User: The target is RNA polymerase subunit sigma-70 from Micrococcales, possibly a single domain of it, and the binder is a 69-residue minibinder.

Target sequence: MEREVSEVELWSRALRGDGAALGGVFDLHADRVFRHVFAVLRDVQDAEDATAAAFLELWRRRAAVWVIDGSVLPWLLVTAANCARNLARSRRRYRALLGSLPRGEHTESAETVAFAGLPVVDIVDGDLAAHLGSLPRTEYLLLMLTAVEGYSTGEAAEAVGITVSAARTRLSRAKARR

Starting binder sequence: MTLEEVEEILEELEEALDEAFLKLIAARIAGDEEETRKWKKIDSQIMQKFLRYSRLEKAIEKEEAAREQ

Structure prediction before any mutation:
Amino acid sequence: MEREVSEVELWSRALRGDGAALGGVFDLHADRVFRHVFAVLRDVQDAEDATAAAFLELWRRRAAVWVIDGSVLPWLLVTAANCARNLARSRRRYRALLGSLPRGEHTESAETVAFAGLPVVDIVDGDLAAHLGSLPRTEYLLLMLTAVEGYSTGEAAEAVGITVSAARTRLSRAKARR
Amino acid sequence: MTLEEVEEILEELEEALDEAFLKLIAARIAGDEEETRKWKKIDSQIMQKFLRYSRLEKAIEKEEAAREQ
Repeated sequence: MEREVSEVELWSRALRGDGAALGGVFDLHADRVFRHVFAVLRDVQDAEDATAAAFLELWRRRAAVWVIDGSVLPWLLVTAANCARNLARSRRRYRALLGSLPRGEHTESAETVAFAGLPVVDIVDGDLAAHLGSLPRTEYLLLMLTAVEGYSTGEAAEAVGITVSAARTRLSRAKARR
Repeated sequence: MTLEEVEEILEELEEALDEAFLKLIAARIAGDEEETRKWKKIDSQIMQKFLRYSRLEKAIEKEEAAREQ
């Protein structure tokens, strides 16, 4: 479908070093990237940080970035998921360290909730949320790329670096475990 | 609005976001393109509302902290 400024045109300009074109790519995709990492992180600031980190990586590594169906969104989603995992690990280690210190137990309730079973799986308010939090990274990405964003199984498989056959198997299992 | 009221709304919106993902996934599996477009739009609208209330929550927290200290 035609738009006034196509992503293909913006990305081509960004590859030639036009930083303003990256701003256009950000405008196209930032909300979607944020939405996906927020579903995992459940923290607005962490999701903003993971989103920003993904776009900084997009710019820094632009010569090596792959495009699927005319879009860098799949690349951004994979990259943001990595940033989100690093943030979630860092937050858990920091909270665990604070919880082991004798002095800081006055913040117990908030930190206890944050650490008492809250890796990615702190999506405890619904069956889907708990299921999404329990999925391995690859299955989560395949499900989000296909079911939420509408990419084909082949496109999603390419984005996560597996065969189409493996992607179909993992998706079938992820949907069944629902 | 009180902080407690805003936090309750945020909890409801988080549940709505989870449901929107469920509906979107179900619509896609069923091959229902119209339902898929509907839930992508609803998800985006809920996300925008959540972000507005999240900013409101932080503003109230800052205002209350400034008055206490």

What is the site like?

Advisor: It is mostly helical. The target offers positive charges at R32, R35 and the loop residue R42, acidic groups at D31 and E48, and nonpolar surface that includes F34, F38, A39, V44, L128, A147 and V148. The binder lays two helices against it, with E14 and D18 on the first forming salt bridges to target R42, and D43 on the second pairing with target R32 and R35. All structures and effects here are computed rather than measured, with each effect resting on how a structure prediction model rates the interface.

User: Each round is compared with the reference, the best design so far. What does L17V do to the starting design?

Advisor: L17V is predicted to weaken binding greatly, so the starting design remains the reference. Binder L17, on the first helix, rests against target R35 and F38 and has a backbone hydrogen bond with R35. Valine is shorter and branches next to the backbone, so it may fail to reach that surface. The variant cannot be placed reliably on the target, which leaves this an inference.

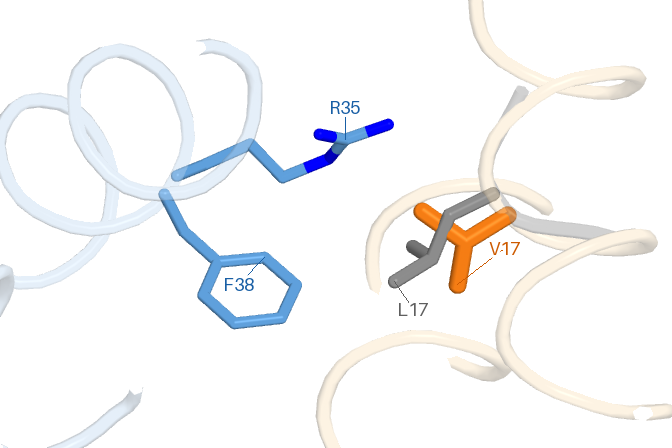
L17V laid onto the earlier design's pose, with the old side chain in gray, the new one in orange, and target R35 and F38 in blue. Each close-up shows one of several predicted models, with close polar atoms joined by dashes; a bond that most other predictions lack is treated as absent in the text.

User: What about D43E, on the second helix?

Advisor: This substitution is predicted to weaken binding sharply and is dropped. Binder D43 forms salt bridges with target R32 and R35 and lies against R35, while the glutamate variant has no trustworthy bound arrangement. The charge is unchanged, so the extra methylene probably puts the carboxylate out of register with the arginines.

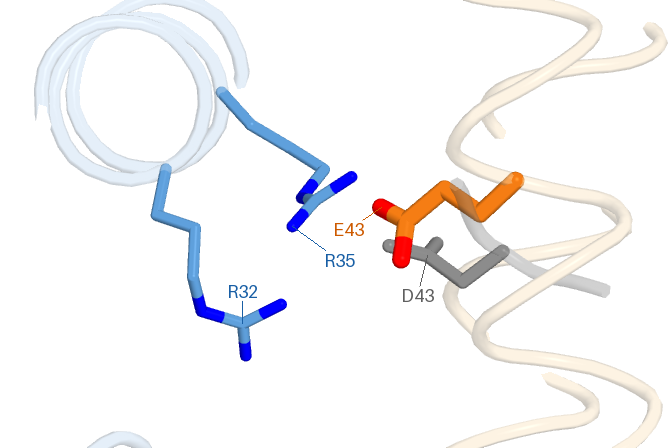
D43E with target R32 and R35.

User: How do F21M and L51R fare together?

Advisor: The pair is predicted to strengthen binding, and both enter the reference. On the first helix, binder F21 touches target R35, A39, M144 and V148, whereas the more flexible methionine settles against A39 and L128. On the second, arginine keeps the leucine's contact with target F34 and adds salt bridges to D31 and E48, as its long stem and charged tip allow. Binder S54 also gains contact with target V44. This round cannot tell which substitution is responsible.

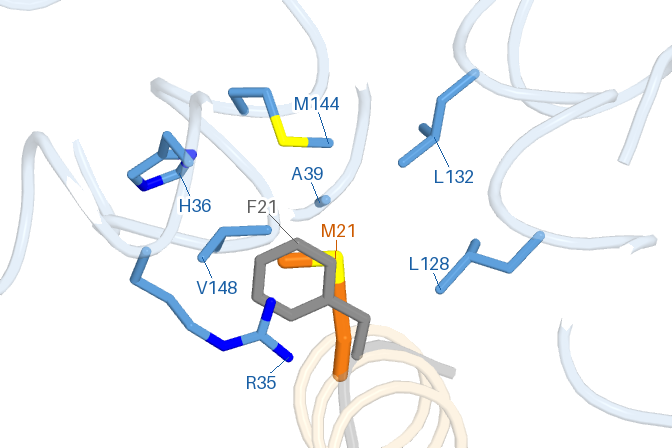
F21M among target R35, H36, A39, L128, L132, M144 and V148.

User: What happens with K40F?

Advisor: K40F is predicted to strengthen binding and is carried forward. The lysine, on the binder's second helix, has no lasting contact with the target, but phenylalanine lies against target R32. An aromatic face suits the flat end of an arginine, and removing a positive charge near R32 may also help.

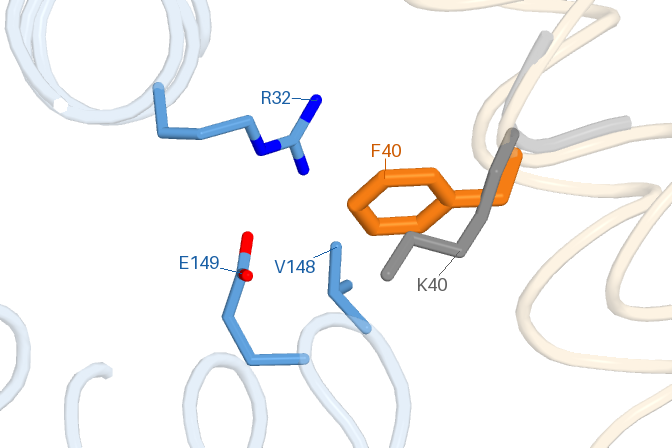
K40F with target R32, V148 and E149.

User: And L22A combined with A26S?

Advisor: Predicted binding stays about the same, and neither is kept. Both sit on the binder's first helix. Alanine at 22 still meets target L128, as leucine does, and position 26 makes no steady contact in either form. Binder M47 picks up target D31 while binder D18 loses L128. The bulk of leucine at 22 appears dispensable.

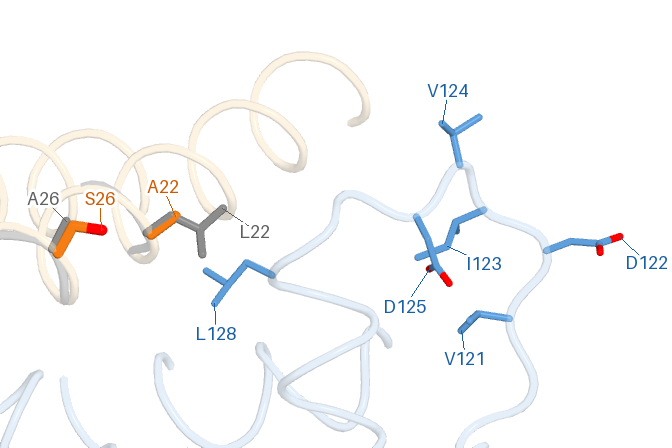
L22A and A26S with target V121 through D125 and L128.

User: What does M47D do?

Advisor: It is predicted to weaken binding severely, so the reference keeps methionine. Binder M47, on the second helix, leans on target F34 and R35. The variant has no dependable placement from which to read new contacts. Aspartate might look like a partner for R35, but it would also bring a negative charge close to target D31, and repulsion or the cost of burying that charge could explain the loss.

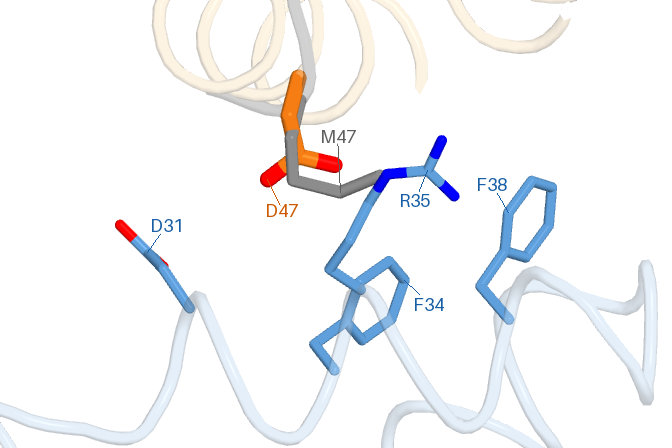
M47D laid onto the earlier design's pose, with target D31, F34, R35 and F38.

User: How about Q48K, one position along?

Advisor: Binding is predicted to be essentially unchanged, and glutamine stays. Binder Q48 only grazes target D31, while lysine forms a salt bridge with it. An ion pair at the edge of an interface may gain little more than it costs in lost hydration and side-chain freedom.

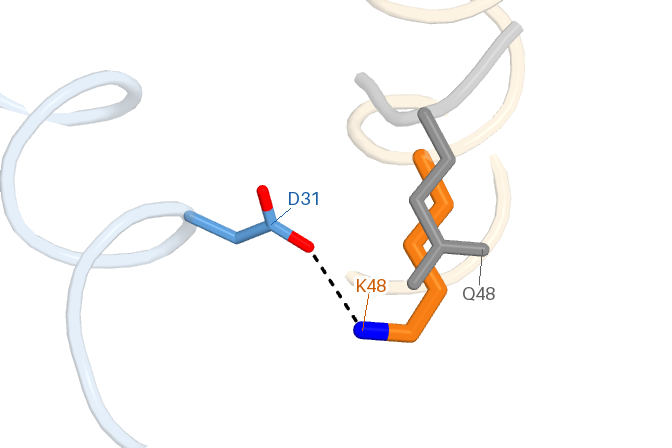
Q48K with target D31.

User: What is the effect of I29W?

Advisor: The substitution is predicted to strengthen binding, and it joins the reference. Binder I29, on the first helix, reaches only target K175. Tryptophan keeps that contact and extends to L143, A147 and R178. Its broad ring probably suits this patch because it can cover nonpolar side chains while lying along lysine and arginine.

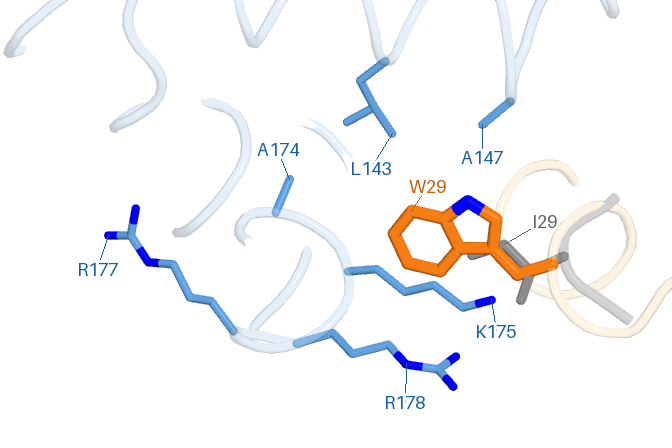
I29W with target L143, A147, A174, K175, R177 and R178.

User: With W29 in place, what does Q48K do?

Advisor: Again the prediction shows no real change in binding, and it is not kept. Lysine once more turns a glancing contact with target D31 into a salt bridge, and binder M21 gains contact with target V148. Binder R51 already pairs with D31, which may leave little for another positive charge to add.

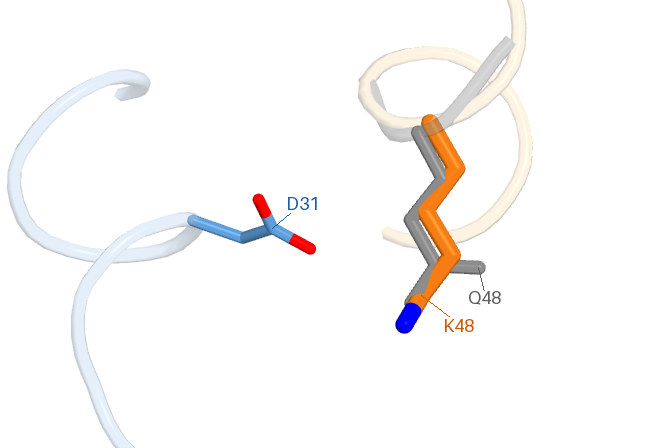
Q48K in the W29 design, with target D31.

User: And S44N?

Advisor: S44N leaves predicted binding about level, so serine remains. In this comparison binder S44, on the second helix, just brushes target R32, whereas asparagine lies against it and forms a hydrogen bond. Binder F40 and D43 already engage that arginine, and the new bond may simply replace one with water.

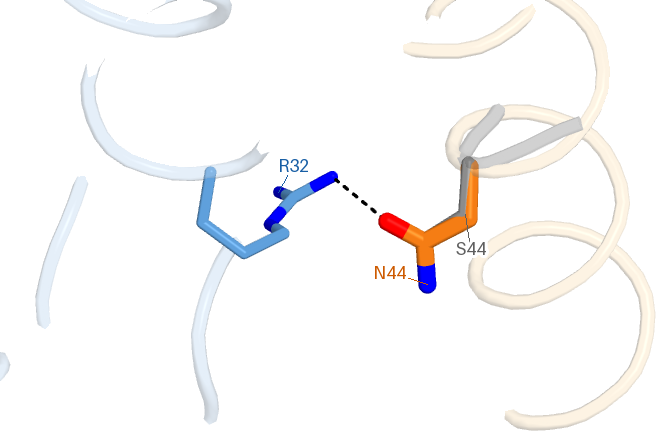
S44N with target R32.

User: What comes of E68N?

Advisor: No appreciable effect on binding is predicted, and the reference stands. Position 68 is at the far end of the binder's second helix, where neither glutamate nor asparagine holds a contact with the target.

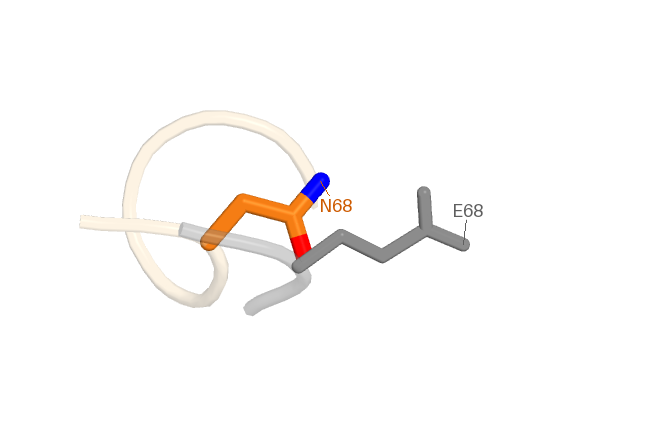
E68N, with no target residue near enough to draw.

User: What about F40L together with R51N?

Advisor: Together they are predicted to weaken binding greatly, and both are discarded. Leucine at binder position 40 loses the ring's contact with target R32 and only skims V148. Asparagine at 51 gives up the salt bridges to target D31 and E48 and hardly reaches F34. A new salt bridge from binder K58 to target E48 evidently does not compensate. Either substitution, or their combination, could account for the loss.

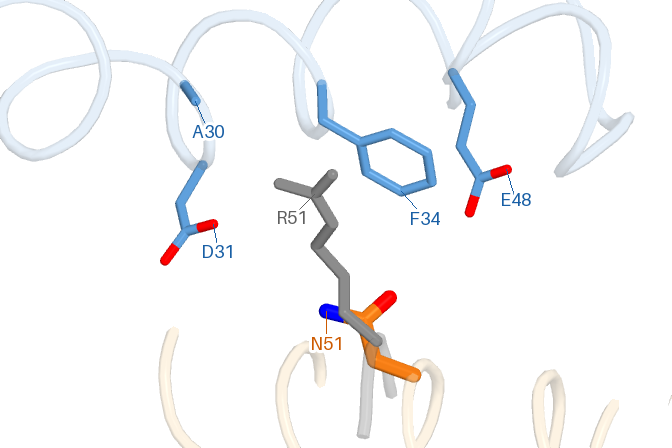
R51N with target A30, D31, F34 and E48.

User: How does K58Q fare?

Advisor: Binding is predicted to hold about steady, and lysine is retained. Binder K58, on the second helix, hydrogen bonds to target Q45, while glutamine makes only a faint contact with V44. That peripheral hydrogen bond seems to contribute little.

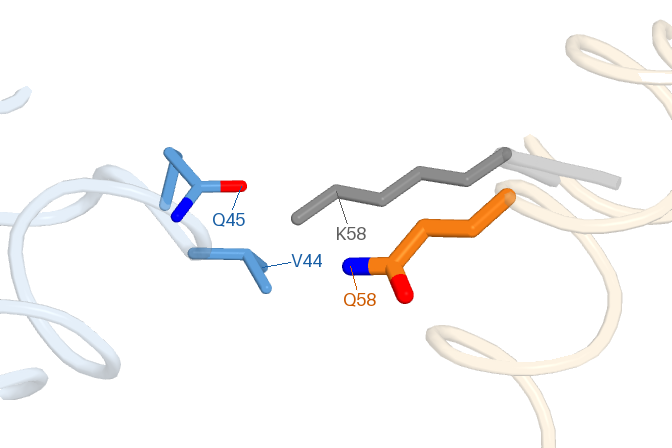
K58Q with target V44 and Q45.

User: What does D43S do?

Advisor: D43S is predicted to weaken binding by a wide margin, so aspartate stays. The salt bridges to target R32 and R35 give way to a hydrogen bond with R35. Binder L17 also loses its backbone hydrogen bond and packing with R35, and binder M21 loses target M144. Taken with D43E, this suggests that the position needs both a negative charge and the reach of aspartate, perhaps to hold R35 where neighboring binder residues can meet it.

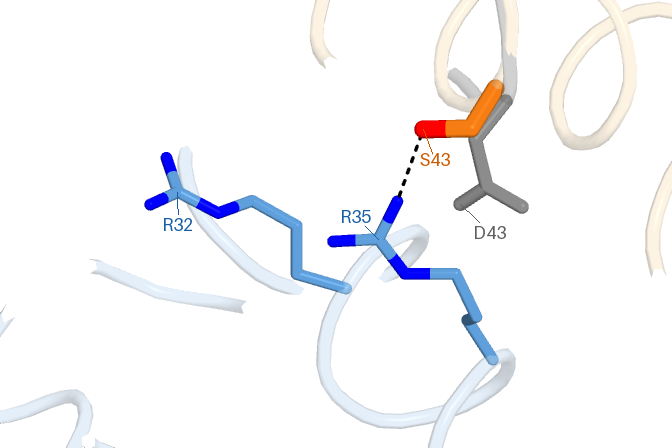
D43S with target R32 and R35.

User: And M47T?

Advisor: Threonine here is predicted to strengthen binding, and this variant becomes the reference. Methionine contacts target F34 and R35, while threonine contacts D31 and R35. Binder L17 also gains contact with target F38, and binder M21 with V148. A compact, neutral side chain may let the helices seat more closely without placing a charge beside D31, as the similarly small aspartate would.

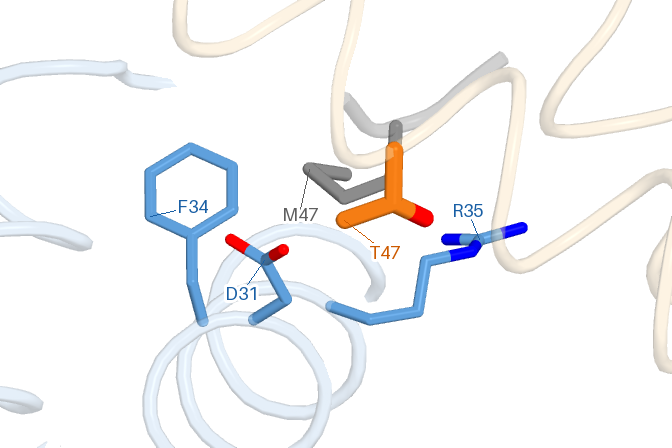
M47T with target D31, F34 and R35.

User: What happens with R51L, which restores the starting residue?

Advisor: Predicted binding is about the same, so the reference keeps arginine. Leucine holds on to target F34 but loses the salt bridges to D31 and E48. Elsewhere binder K58 pairs with target E48, binder F40 loses contact with E149, and binder S44 loses a hydrogen bond that it makes to R32 in this reference.

The salt bridges of R51 therefore seem replaceable, and covering F34, which arginine and leucine both do, may matter more. This also hints that F21M supplies the gain in their shared round, although the surrounding sequence now differs.

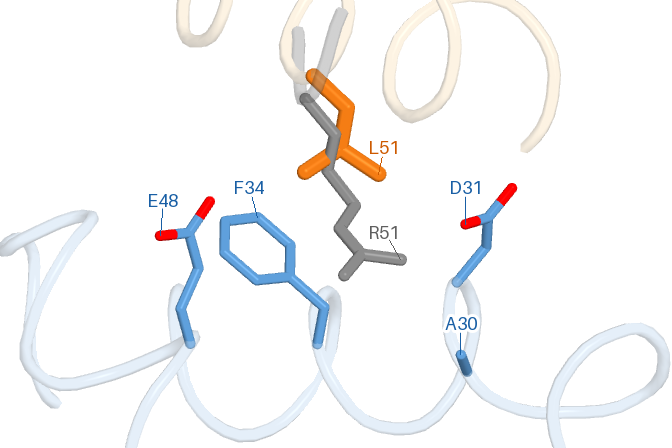
R51L with target A30, D31, F34 and E48.

User: Which design is best overall?

Advisor: The one carrying F21M, I29W, K40F, M47T and L51R. Together these substitutions are predicted to strengthen binding greatly over the start, and the interface is modelled with confidence.

Final binder sequence: MTLEEVEEILEELEEALDEAMLKLIAARWAGDEEETRKWFKIDSQITQKFRRYSRLEKAIEKEEAAREQ

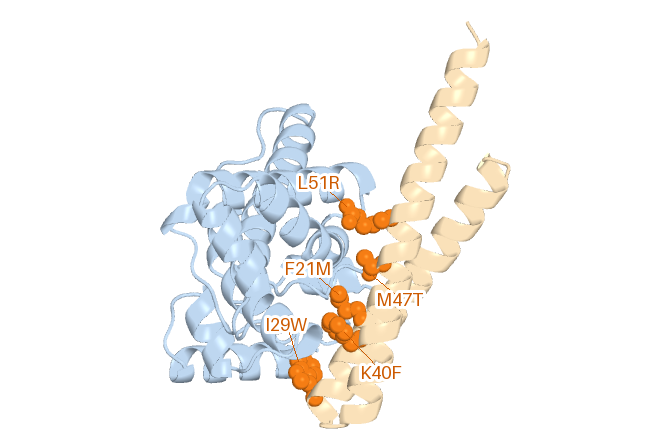
The whole final complex, with the target in pale blue, the binder in pale orange and the side chains that differ from the start as orange spheres.

User: What does this target want from a binder?

Advisor: The predictions favor an interface centered on target R35 and R32. On the binder, that means aspartate at 43, the reach of leucine at 17, an aromatic ring at 40, and a neutral residue at 47, where threonine does better than methionine. They also favor a broad ring at 29 over target L143, A147, K175 and R178. Methionine at 21 and a side chain at 51 long enough to cover target F34 appear suitable, on less direct evidence.

Other binder contacts persist but are untested by substitution: E14 and D18 pair with target R42, L24, I25 and R28 engage the patch at A147 and V148, and F50 covers F38 and V44.

The predictions argue against valine at 17, lengthening or neutralizing D43, aspartate at 47, and combining F40L with R51N. Adding or removing polar contacts at 44, 48 and 58 makes little computed difference, so a new hydrogen bond or salt bridge is not by itself a reason to expect tighter binding.